Reading the Interface Between an Antibody and MipA

A tyrosine sits on a strand of MipA, a structural protein from Moraxellaceae, with an arginine and a lysine nearby. Our binder is an antibody Fv aimed at this patch. All structures and binding effects here are computed rather than measured, and may be mistaken.

Target sequence: MVGTSYMRITPYGGFKAQVETDALGRSDGTSAKVAHLSRFKAMDDKITIYPELGLQWYNDKYNNYYFGVSEQESRRTGIKAYNADSSITPYVNVSASYAISPRWSAFISQHLEYLSDEQKDSPLVDNRVDSKTKIGFNYQF

Starting design: VH: QVQLVESGGGVVQPGGSLRLSCAASGFTFSSSDMHWVRQVPGKGLEWVAIIDQNSKFIYYADSVQGRFTISRDNSKKTLFLRMNSLRAEDTAVYYCAKELKAKLTLDYWGQGTLVTVSS VL: DIQMTQSPSTLSASVGDRVTITCRASQGIYNSLAWYQQKPGKAPKLLIYKASTLQSGVPSRFSGSGSGTEFTLTITSLQPEDFATYYCQQYYESPTFGQGTKVEIK

Co-folded model of the target and the binder:
């Protein structure tokens, strides 16, 4: 995987641009994003919240890996063949961490992405909004 | 009592690489935002990089962008700076510093570690 | 980037003197200004943040004032341990430091 990013700090938060390409050879896809990222602390610094709003570009190789159905796959599965082009999708992510104690913290993240026509039209997709939730815990030794 | 101890400095040829480490104690490292700041001997201070507590907010000075990588391991209370493609102008004392409650001001600093880039 | 200009570059003073150091920002930064003290061979020490708020453990003879583009650090009665170099730093955006003001014994 080869990627690069750039971020500028402003009084209104950080502005980030990022480009990544698959170094492992699975998708050979490339993605890029531009985003605004903020950070807010609450409850005497026990809670930290990270709103992120951005645009995500995906090239055709990326989209075909995740949303495409080849003719061979179609024949084996019965699913309609589909070839996706490149796309741009808006997204919002909100992450938060909570300091449970000096050594323990919890983390939650909610990611919502409004899929493009190239992604939504795939037979593998049943919803225009892609929603992902992550929850975890960290311990400091 | 807050303590920050840098290590990994040394002499390296131009184009070389180094990895600096900063061991932290006496505060909750995993809830603190961390910085690297450098100072050419006998000259002023130059901010180098920022990383927030969850590694979601990472920013570099334009002079090091693309060559340096800041990272952290919260479980080991350690901050890192990987420096690649080193140039003579990167010669400096490198300080690890703790941010004052997300204010981008630095209330505790380590003792510094010297990096010398010369042929 | 916001440039921070300090004056004077060097200042000679005696113990007991009132010392004033000025820091000017190339654009408005409201009160997002910090002052640091650095002694030879040591790391900088935070003195003041938010232009005028004293950091814990800093003697009351230090004070800061200003807003917008012009800021001052004042030491009301210089002590022997105050001979050092002083830096201002803006944190309105990507942090930048002034070039420093060395306070020397007269």
């Amino acid at each position: 995987m080869v990627g690069t990013s750039y971020m500028r700090i402003t009084p209104y938060g950080g502005f980030k641009a990022q480009v990544e390409t698959d170094a492992l050879g699975r998708s050979d896809g490339t993605s890029a994003k531009v985003a605004h990222l903020s950070r807010f602390k609450a409850m005497d610094d026990k809670i930290t919240i990270y709103p992120e709003l951005g645009l995500q570009w995906y090239n055709d190789k990326y989209n075909n890996y995740y949303f495409g159905v080849s003719e061979q796959e179609s024949r084996r599965t019965g699913i309609k063949a589909y070839n996706a082009d490149s796309s741009i999708t808006p997204y919002v992510n909100v992450s938060a961490s909570y300091a449970i104690s000096p050594r323990w913290s919890a983390f939650i993240s909610q990611h919502l992405e409004y899929l493009s026509d190239e992604q939504k039209d795939s037979p593998l997709v049943d919803n225009r909004v892609d929603s992902k939730t992550k929850i975890g815990f960290n311990y400091q030794f | 009592q807050v303590q920050l101890v840098e290590s990994g400095g040394g002499v390296v040829q131009p184009g070389g690489s180094l990895r600096l480490s900063c061991a932290a104690s006496g505060f909750t490292f995993s809830s603190s935002d961390m910085h690297w700041v450098r100072q050419v001997p006998g000259k002023g201070l130059e901010w180098v990089a920022i990383i927030d507590q969850n590694s979601k907010f990472i920013y570099y000075a334009d002079s090091v962008q693309g060559r340096f990588t800041i990272s952290r391991d919260n479980s080991k209370k350690t901050l890192f700076l990987r420096m690649n493609s080193l140039r003579a102008e990167d010669t400096a004392v490198y300080y690890c510093a703790k941010e004052l409650k997300a204010k981008l001001t630095l209330d505790y600093w380590g003792q510094g570690t010297l990096v010398t880039v010369s042929s | 980037d916001i440039q921070m200009t300090q004056s004077p570059s060097t200042l000679s003073a005696s113990v007991g003197d009132r010392v004033t150091i000025t820091c000017r920002a190339s654009q408005g930064i409201y009160n997002s200004l910090a002052w640091y003290q650095q002694k030879p061979g040591k790391a900088p020490k935070l003195l003041i943040y938010k232009a005028s708020t004293l950091q814990s453990g800093v003697p009351s003879r230090f004070s800061g004032s200003g807003s917008g583009t012009e800021f001052t650090l004042t030491i009301t009665s210089l002590q022997p341990e105050d001979f050092a170099t002083y830096y201002c730093q803006q944190y309105y955006e990507s942090p930048t430091f002034g070039q420093g003001t060395k306070v020397e014994i007269k």

Numbering runs sequentially along each chain. Antibody residues carry VH or VL; all others are the target's. Each trial is compared with the reference, the best design so far.

Trial 1. VH I58, in CDR-H2, only grazes M7. Would VH I58F tighten or loosen the grip? Prediction: loosen it. The complex has no reliable pose, so the contacts cannot tell us why.

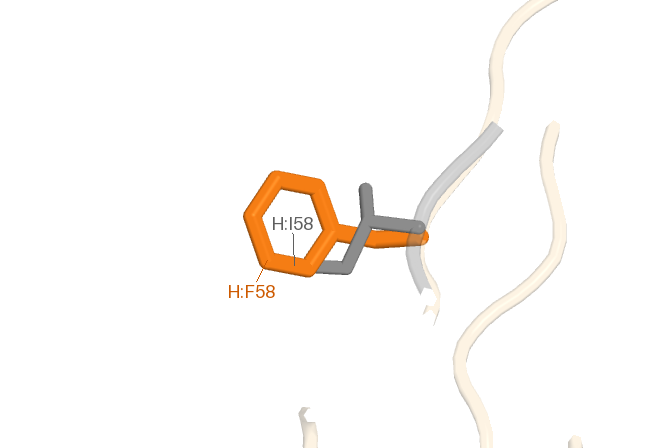
VH I58F, with no target residue near enough to draw; close-ups show old side chains gray, new ones orange and target residues blue. Here and below, any dashes link polar atoms that lie close in one sampled model; the text follows the consensus of the predictions, so the two can differ.

Trial 2. VH N54, in the same loop, hydrogen-bonds to Y50 and S97. What consequence does VH N54Y have for binding? Prediction: little or none. The ring rests against Y50, S97 and F107, so packing may compensate for the lost bonds.

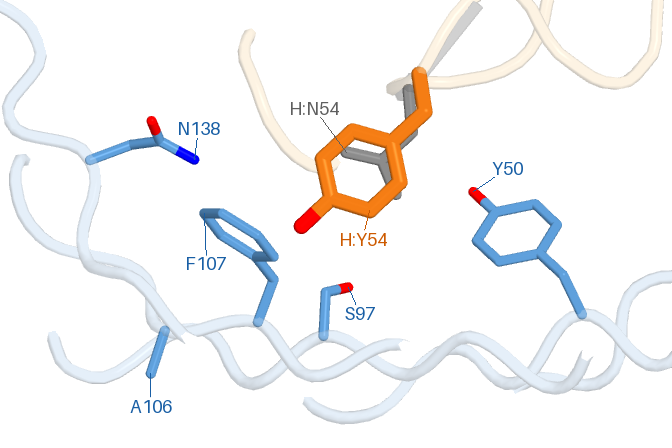
VH N54Y beside Y50, S97 and F107.

Trial 3. Further along CDR-H2, VH K56 lies against Y50, S95 and F107, and VH F57 against M7, I9 and L37. With VH K56Y/F57L, is binding tightened or loosened? Prediction: tightened, and this pair enters the reference. VH Y56 packs on Y50 and S95, VH L57 meets L37, R39 and Y50, and VH D52 gains a salt bridge to R39. Surrounding Y50 with uncharged side chains plausibly helps, though we cannot divide the credit.

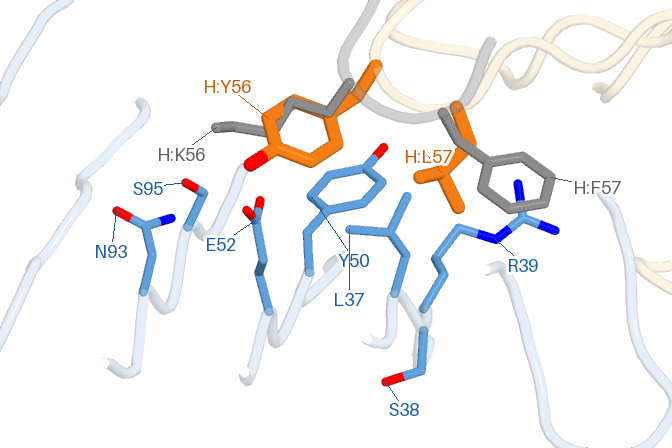
VH K56Y/F57L with L37, R39, Y50 and S95.

Trial 4. VL S94, in CDR-L3, just brushes I9. What happens if we go with VL S94N? Prediction: binding improves, and the reference takes up the mutation. The asparagine packs against R8 and hydrogen-bonds to the backbone of I9 through both its side chain and its own backbone, while VL E93 gains a salt bridge to R8. The longer amide probably reaches backbone groups that serine leaves unpaired.

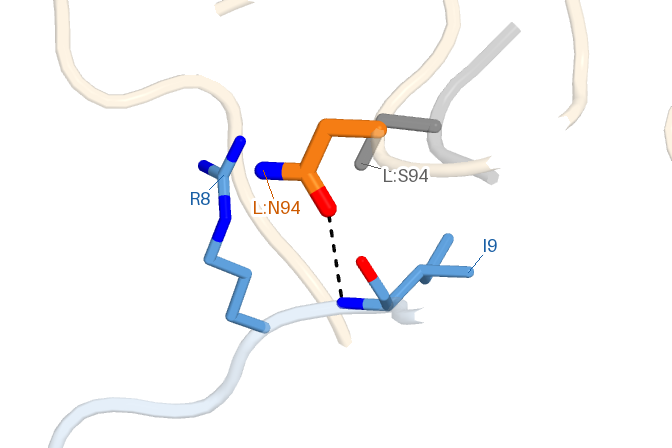
VL S94N next to R8 and I9.

Trial 5. VH Y56 touches Y50 and S95; VH L57 touches L37, R39 and Y50; VH Y59 covers M7, R8, I9 and G14. Is binding better after VH Y56R/L57Q/Y59M, or not? Prediction: not, it is far worse. No trustworthy pose emerges. Replacing two rings and a leucine with flexible side chains may undo the CDR-H2 packing.

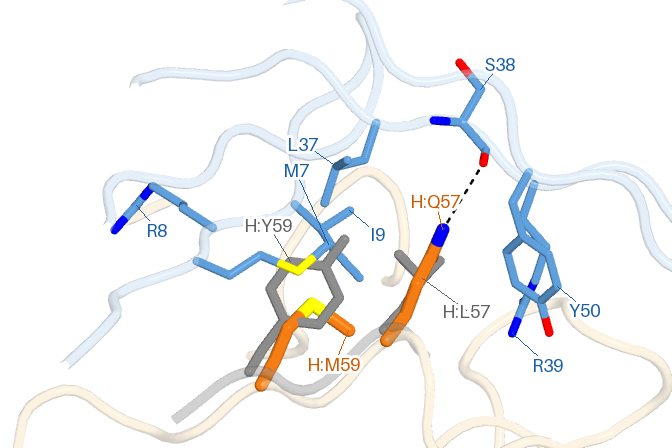
VH L57Q/Y59M amid M7, R8, I9, L37, R39 and Y50.

Trial 6. In CDR-H2, VH I50 skims I9, VH Q53 hydrogen-bonds to K41 and T48, and VH Y59 covers its strand patch. Would VH I50Y/Q53N/Y59Q tighten or loosen the grip? Prediction: loosen it greatly. Again the pose is uncertain. Both this trial and the previous one remove VH Y59, which is suggestive, but neither isolates it.

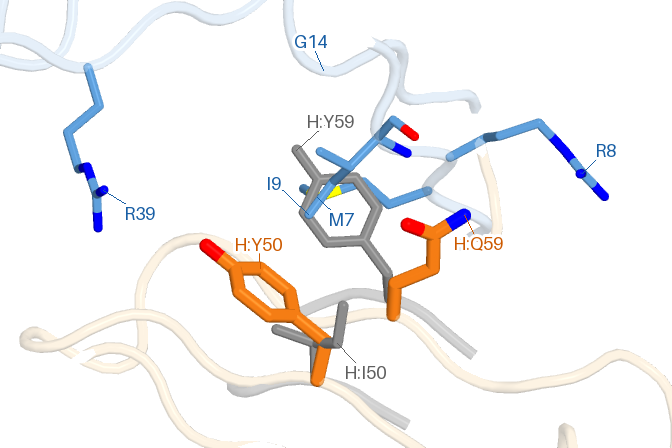
VH I50Y/Y59Q near M7, R8, I9, G14 and R39.

Trial 7. VH Y56 leans on Y50 and S95; in CDR-L3, VL Y92 leans on P11 and VL E93 pairs with R8. What does VH Y56F with VL Y92G/E93D do to binding? Prediction: essentially nothing. VH F56 keeps the packing and adds F107, VL D93 keeps the salt bridge, and VL G92 scarcely reaches T10 and P11. Preserving the VH ring and the VL charge seems sufficient.

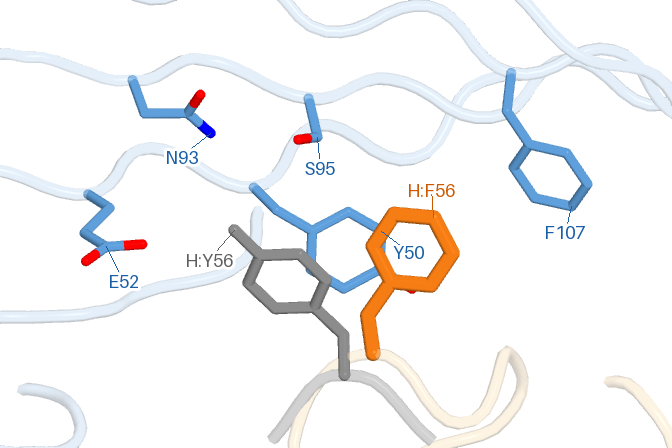
VH Y56F with Y50, S95 and F107.

Trial 8. VH D33, in CDR-H1, and VH D52 both form salt bridges with R39, while VH D52 and VH N54 hydrogen-bond to Y50. With VH D33H/D52E/N54T, is binding tightened or loosened? Prediction: much loosened, by the look of it. The bonds to Y50 survive, but both salt bridges vanish, although VH H33 still packs and hydrogen-bonds with R39. Lost charge pairing is the likely cost.

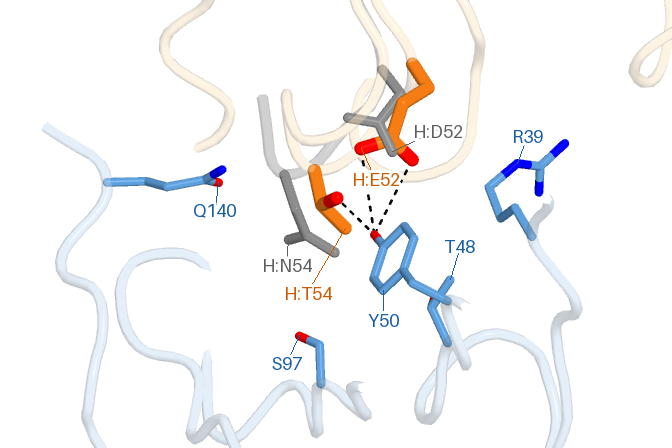
VH D52E/N54T around R39, T48, Y50 and S97.

Trial 9. VH Y56 and VH L57 flank Y50, while VH A102, in CDR-H3, hardly touches R39. What happens if we choose VH Y56Q/L57F/A102F? Prediction: binding gets much weaker. VH Q56 retains Y50 but loses S95, VH F57 keeps R39 but trades L37 and Y50 for M7, and VH F102 finds no steady partner. Thinner packing around Y50 may be responsible.

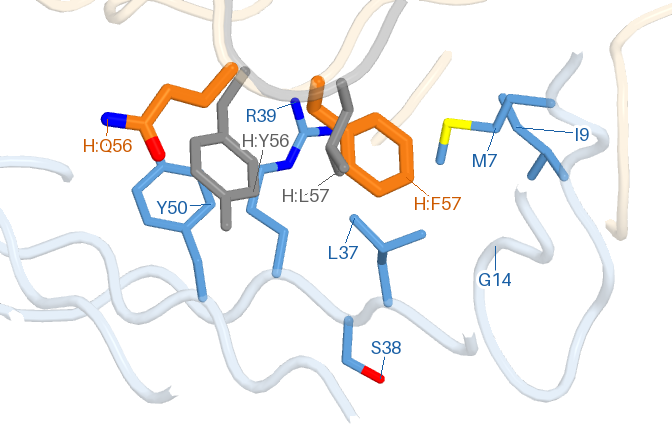
VH Y56Q/L57F among M7, L37, R39 and Y50.

Trial 10. VH Q53 bonds to K41 and T48, VH A102 grazes R39, and VL Y92 rests on P11. Is binding better after VH Q53D/A102D with VL Y92E, or not? Prediction: not better, about the same. VH D53 forms salt bridges with R39 and K41, VH D102 makes no lasting contact, and VL E92 only brushes T10, P11 and Y12. The new bridges may merely offset lost contacts and the cost of shedding water from charges.

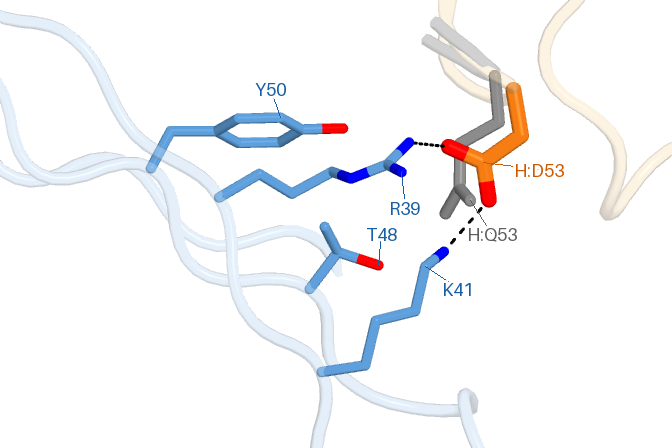
VH Q53D with R39, K41, T48 and Y50.

Trial 11. VH N54 now hydrogen-bonds to Y50 alone. Would VH N54A tighten or loosen the grip? Prediction: loosen it. The alanine touches F107, the pose shifts, VH D52 loses its bridge to R39, and VH L57 leaves Y50. Since tyrosine is tolerated in trial 2, this position seems to need contact with Y50, whether by bonding or by packing.

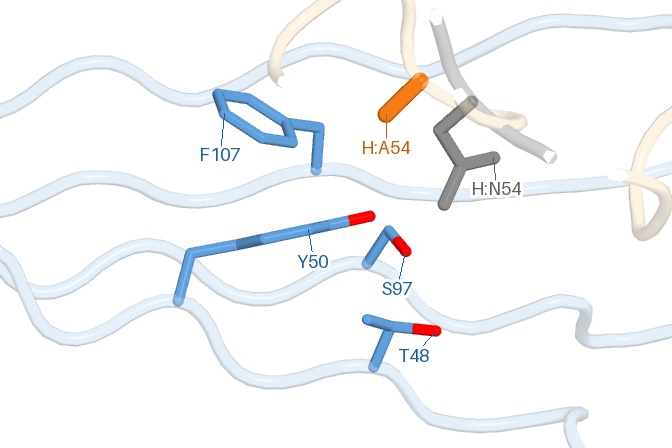
VH N54A near T48, Y50, S97 and F107.

Trial 12. VH D52 engages both R39 and Y50, and VH A102 sits at the edge of R39. What consequence does VH D52E/A102D have? Prediction: binding is roughly unchanged. VH E52 keeps both partners and VH D102 adds a bridge to R39, while VH Q53 loses T48 and VH L57 loses R39. Glutamate thus appears workable here, unlike in the combination of trial 8, but extra charge brings no evident gain.

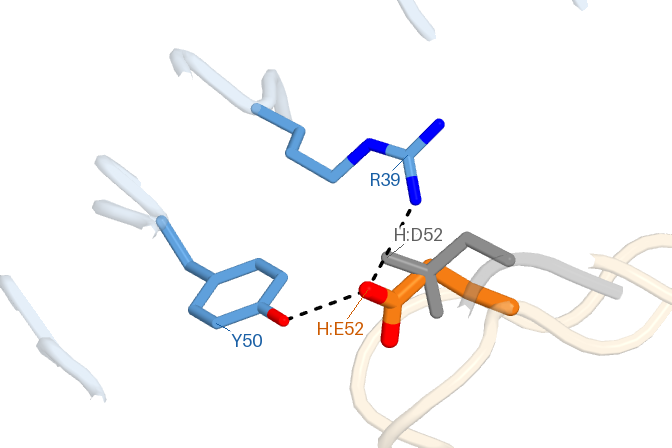
VH D52E beside R39 and Y50.

Trial 13. VL S32, in CDR-L1, has no steady contact; VL E93 pairs with R8, and VL P95 grazes I9. With VL S32H/E93D/P95L, is binding tightened or loosened? Prediction: tightened, seemingly, and all three join the reference. VL H32 packs against P11 and Y12 and hydrogen-bonds to Y12. VL D93 preserves the bridge, VL L95 still only grazes I9, and VH Y59 extends to K16. The histidine's reach to the target loop is an attractive explanation, but it is not tested alone.

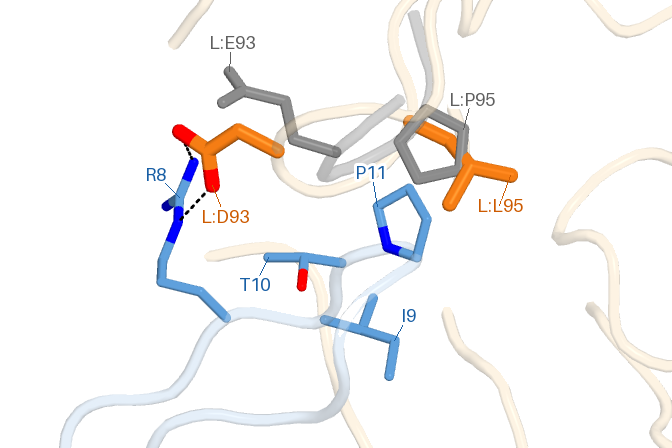
VL E93D/P95L alongside R8, I9, T10 and P11.

Trial 14. VH Y59 now spans M7, R8, I9, G14 and K16. What happens with VH Y59L? Prediction: binding gets far weaker. Leucine keeps the first three contacts but loses G14 and K16, and VH L57 slips off L37. A broad, flat ring probably covers both strands in a way leucine cannot.

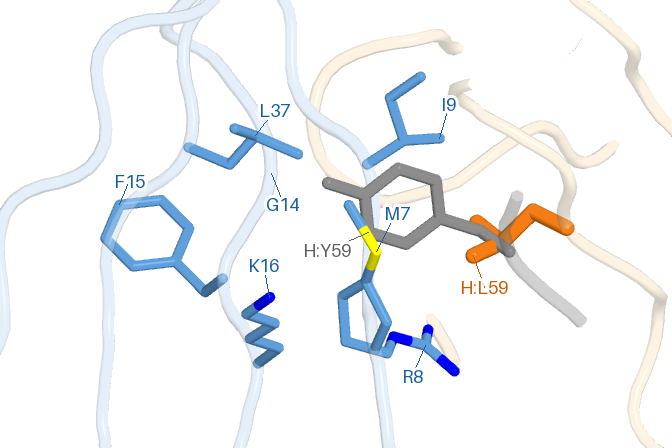
VH Y59L over M7, R8, I9, G14 and K16.

The best design is that of trial 13, carrying VH K56Y/F57L and VL S32H/E93D/S94N/P95L. It is predicted to bind far better than the start, with a confidently modelled interface.

Final design: VH: QVQLVESGGGVVQPGGSLRLSCAASGFTFSSSDMHWVRQVPGKGLEWVAIIDQNSYLIYYADSVQGRFTISRDNSKKTLFLRMNSLRAEDTAVYYCAKELKAKLTLDYWGQGTLVTVSS VL: DIQMTQSPSTLSASVGDRVTITCRASQGIYNHLAWYQQKPGKAPKLLIYKASTLQSGVPSRFSGSGSGTEFTLTITSLQPEDFATYYCQQYYDNLTFGQGTKVEIK

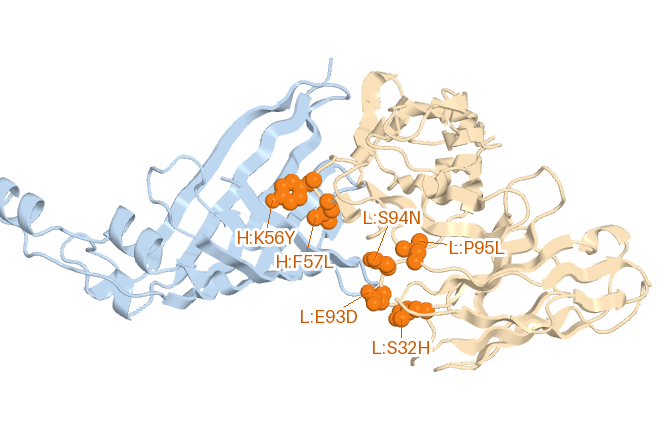
The final complex, with the target pale blue, the binder pale orange and the changed side chains as orange spheres.

What, then, does this target want? Around Y50, the predictions favor a ring at VH 56 paired with leucine at VH 57, and a side chain at VH 54 that reaches the tyrosine. They favor acids at VH 33 and VH 52 for R39, and tyrosine at VH 59 across the strands bearing I9 and G14. On the light chain, they favor asparagine at VL 94 for the I9 backbone, an acid at VL 93 for R8 and, more tentatively, histidine at VL 32 for P11 and Y12.

They argue against replacing the VH 59 ring, shrinking VH 54 to alanine, placing phenylalanine at VH 58, or giving up the salt bridges to R39. Adding still more acids around that arginine brings no predicted benefit.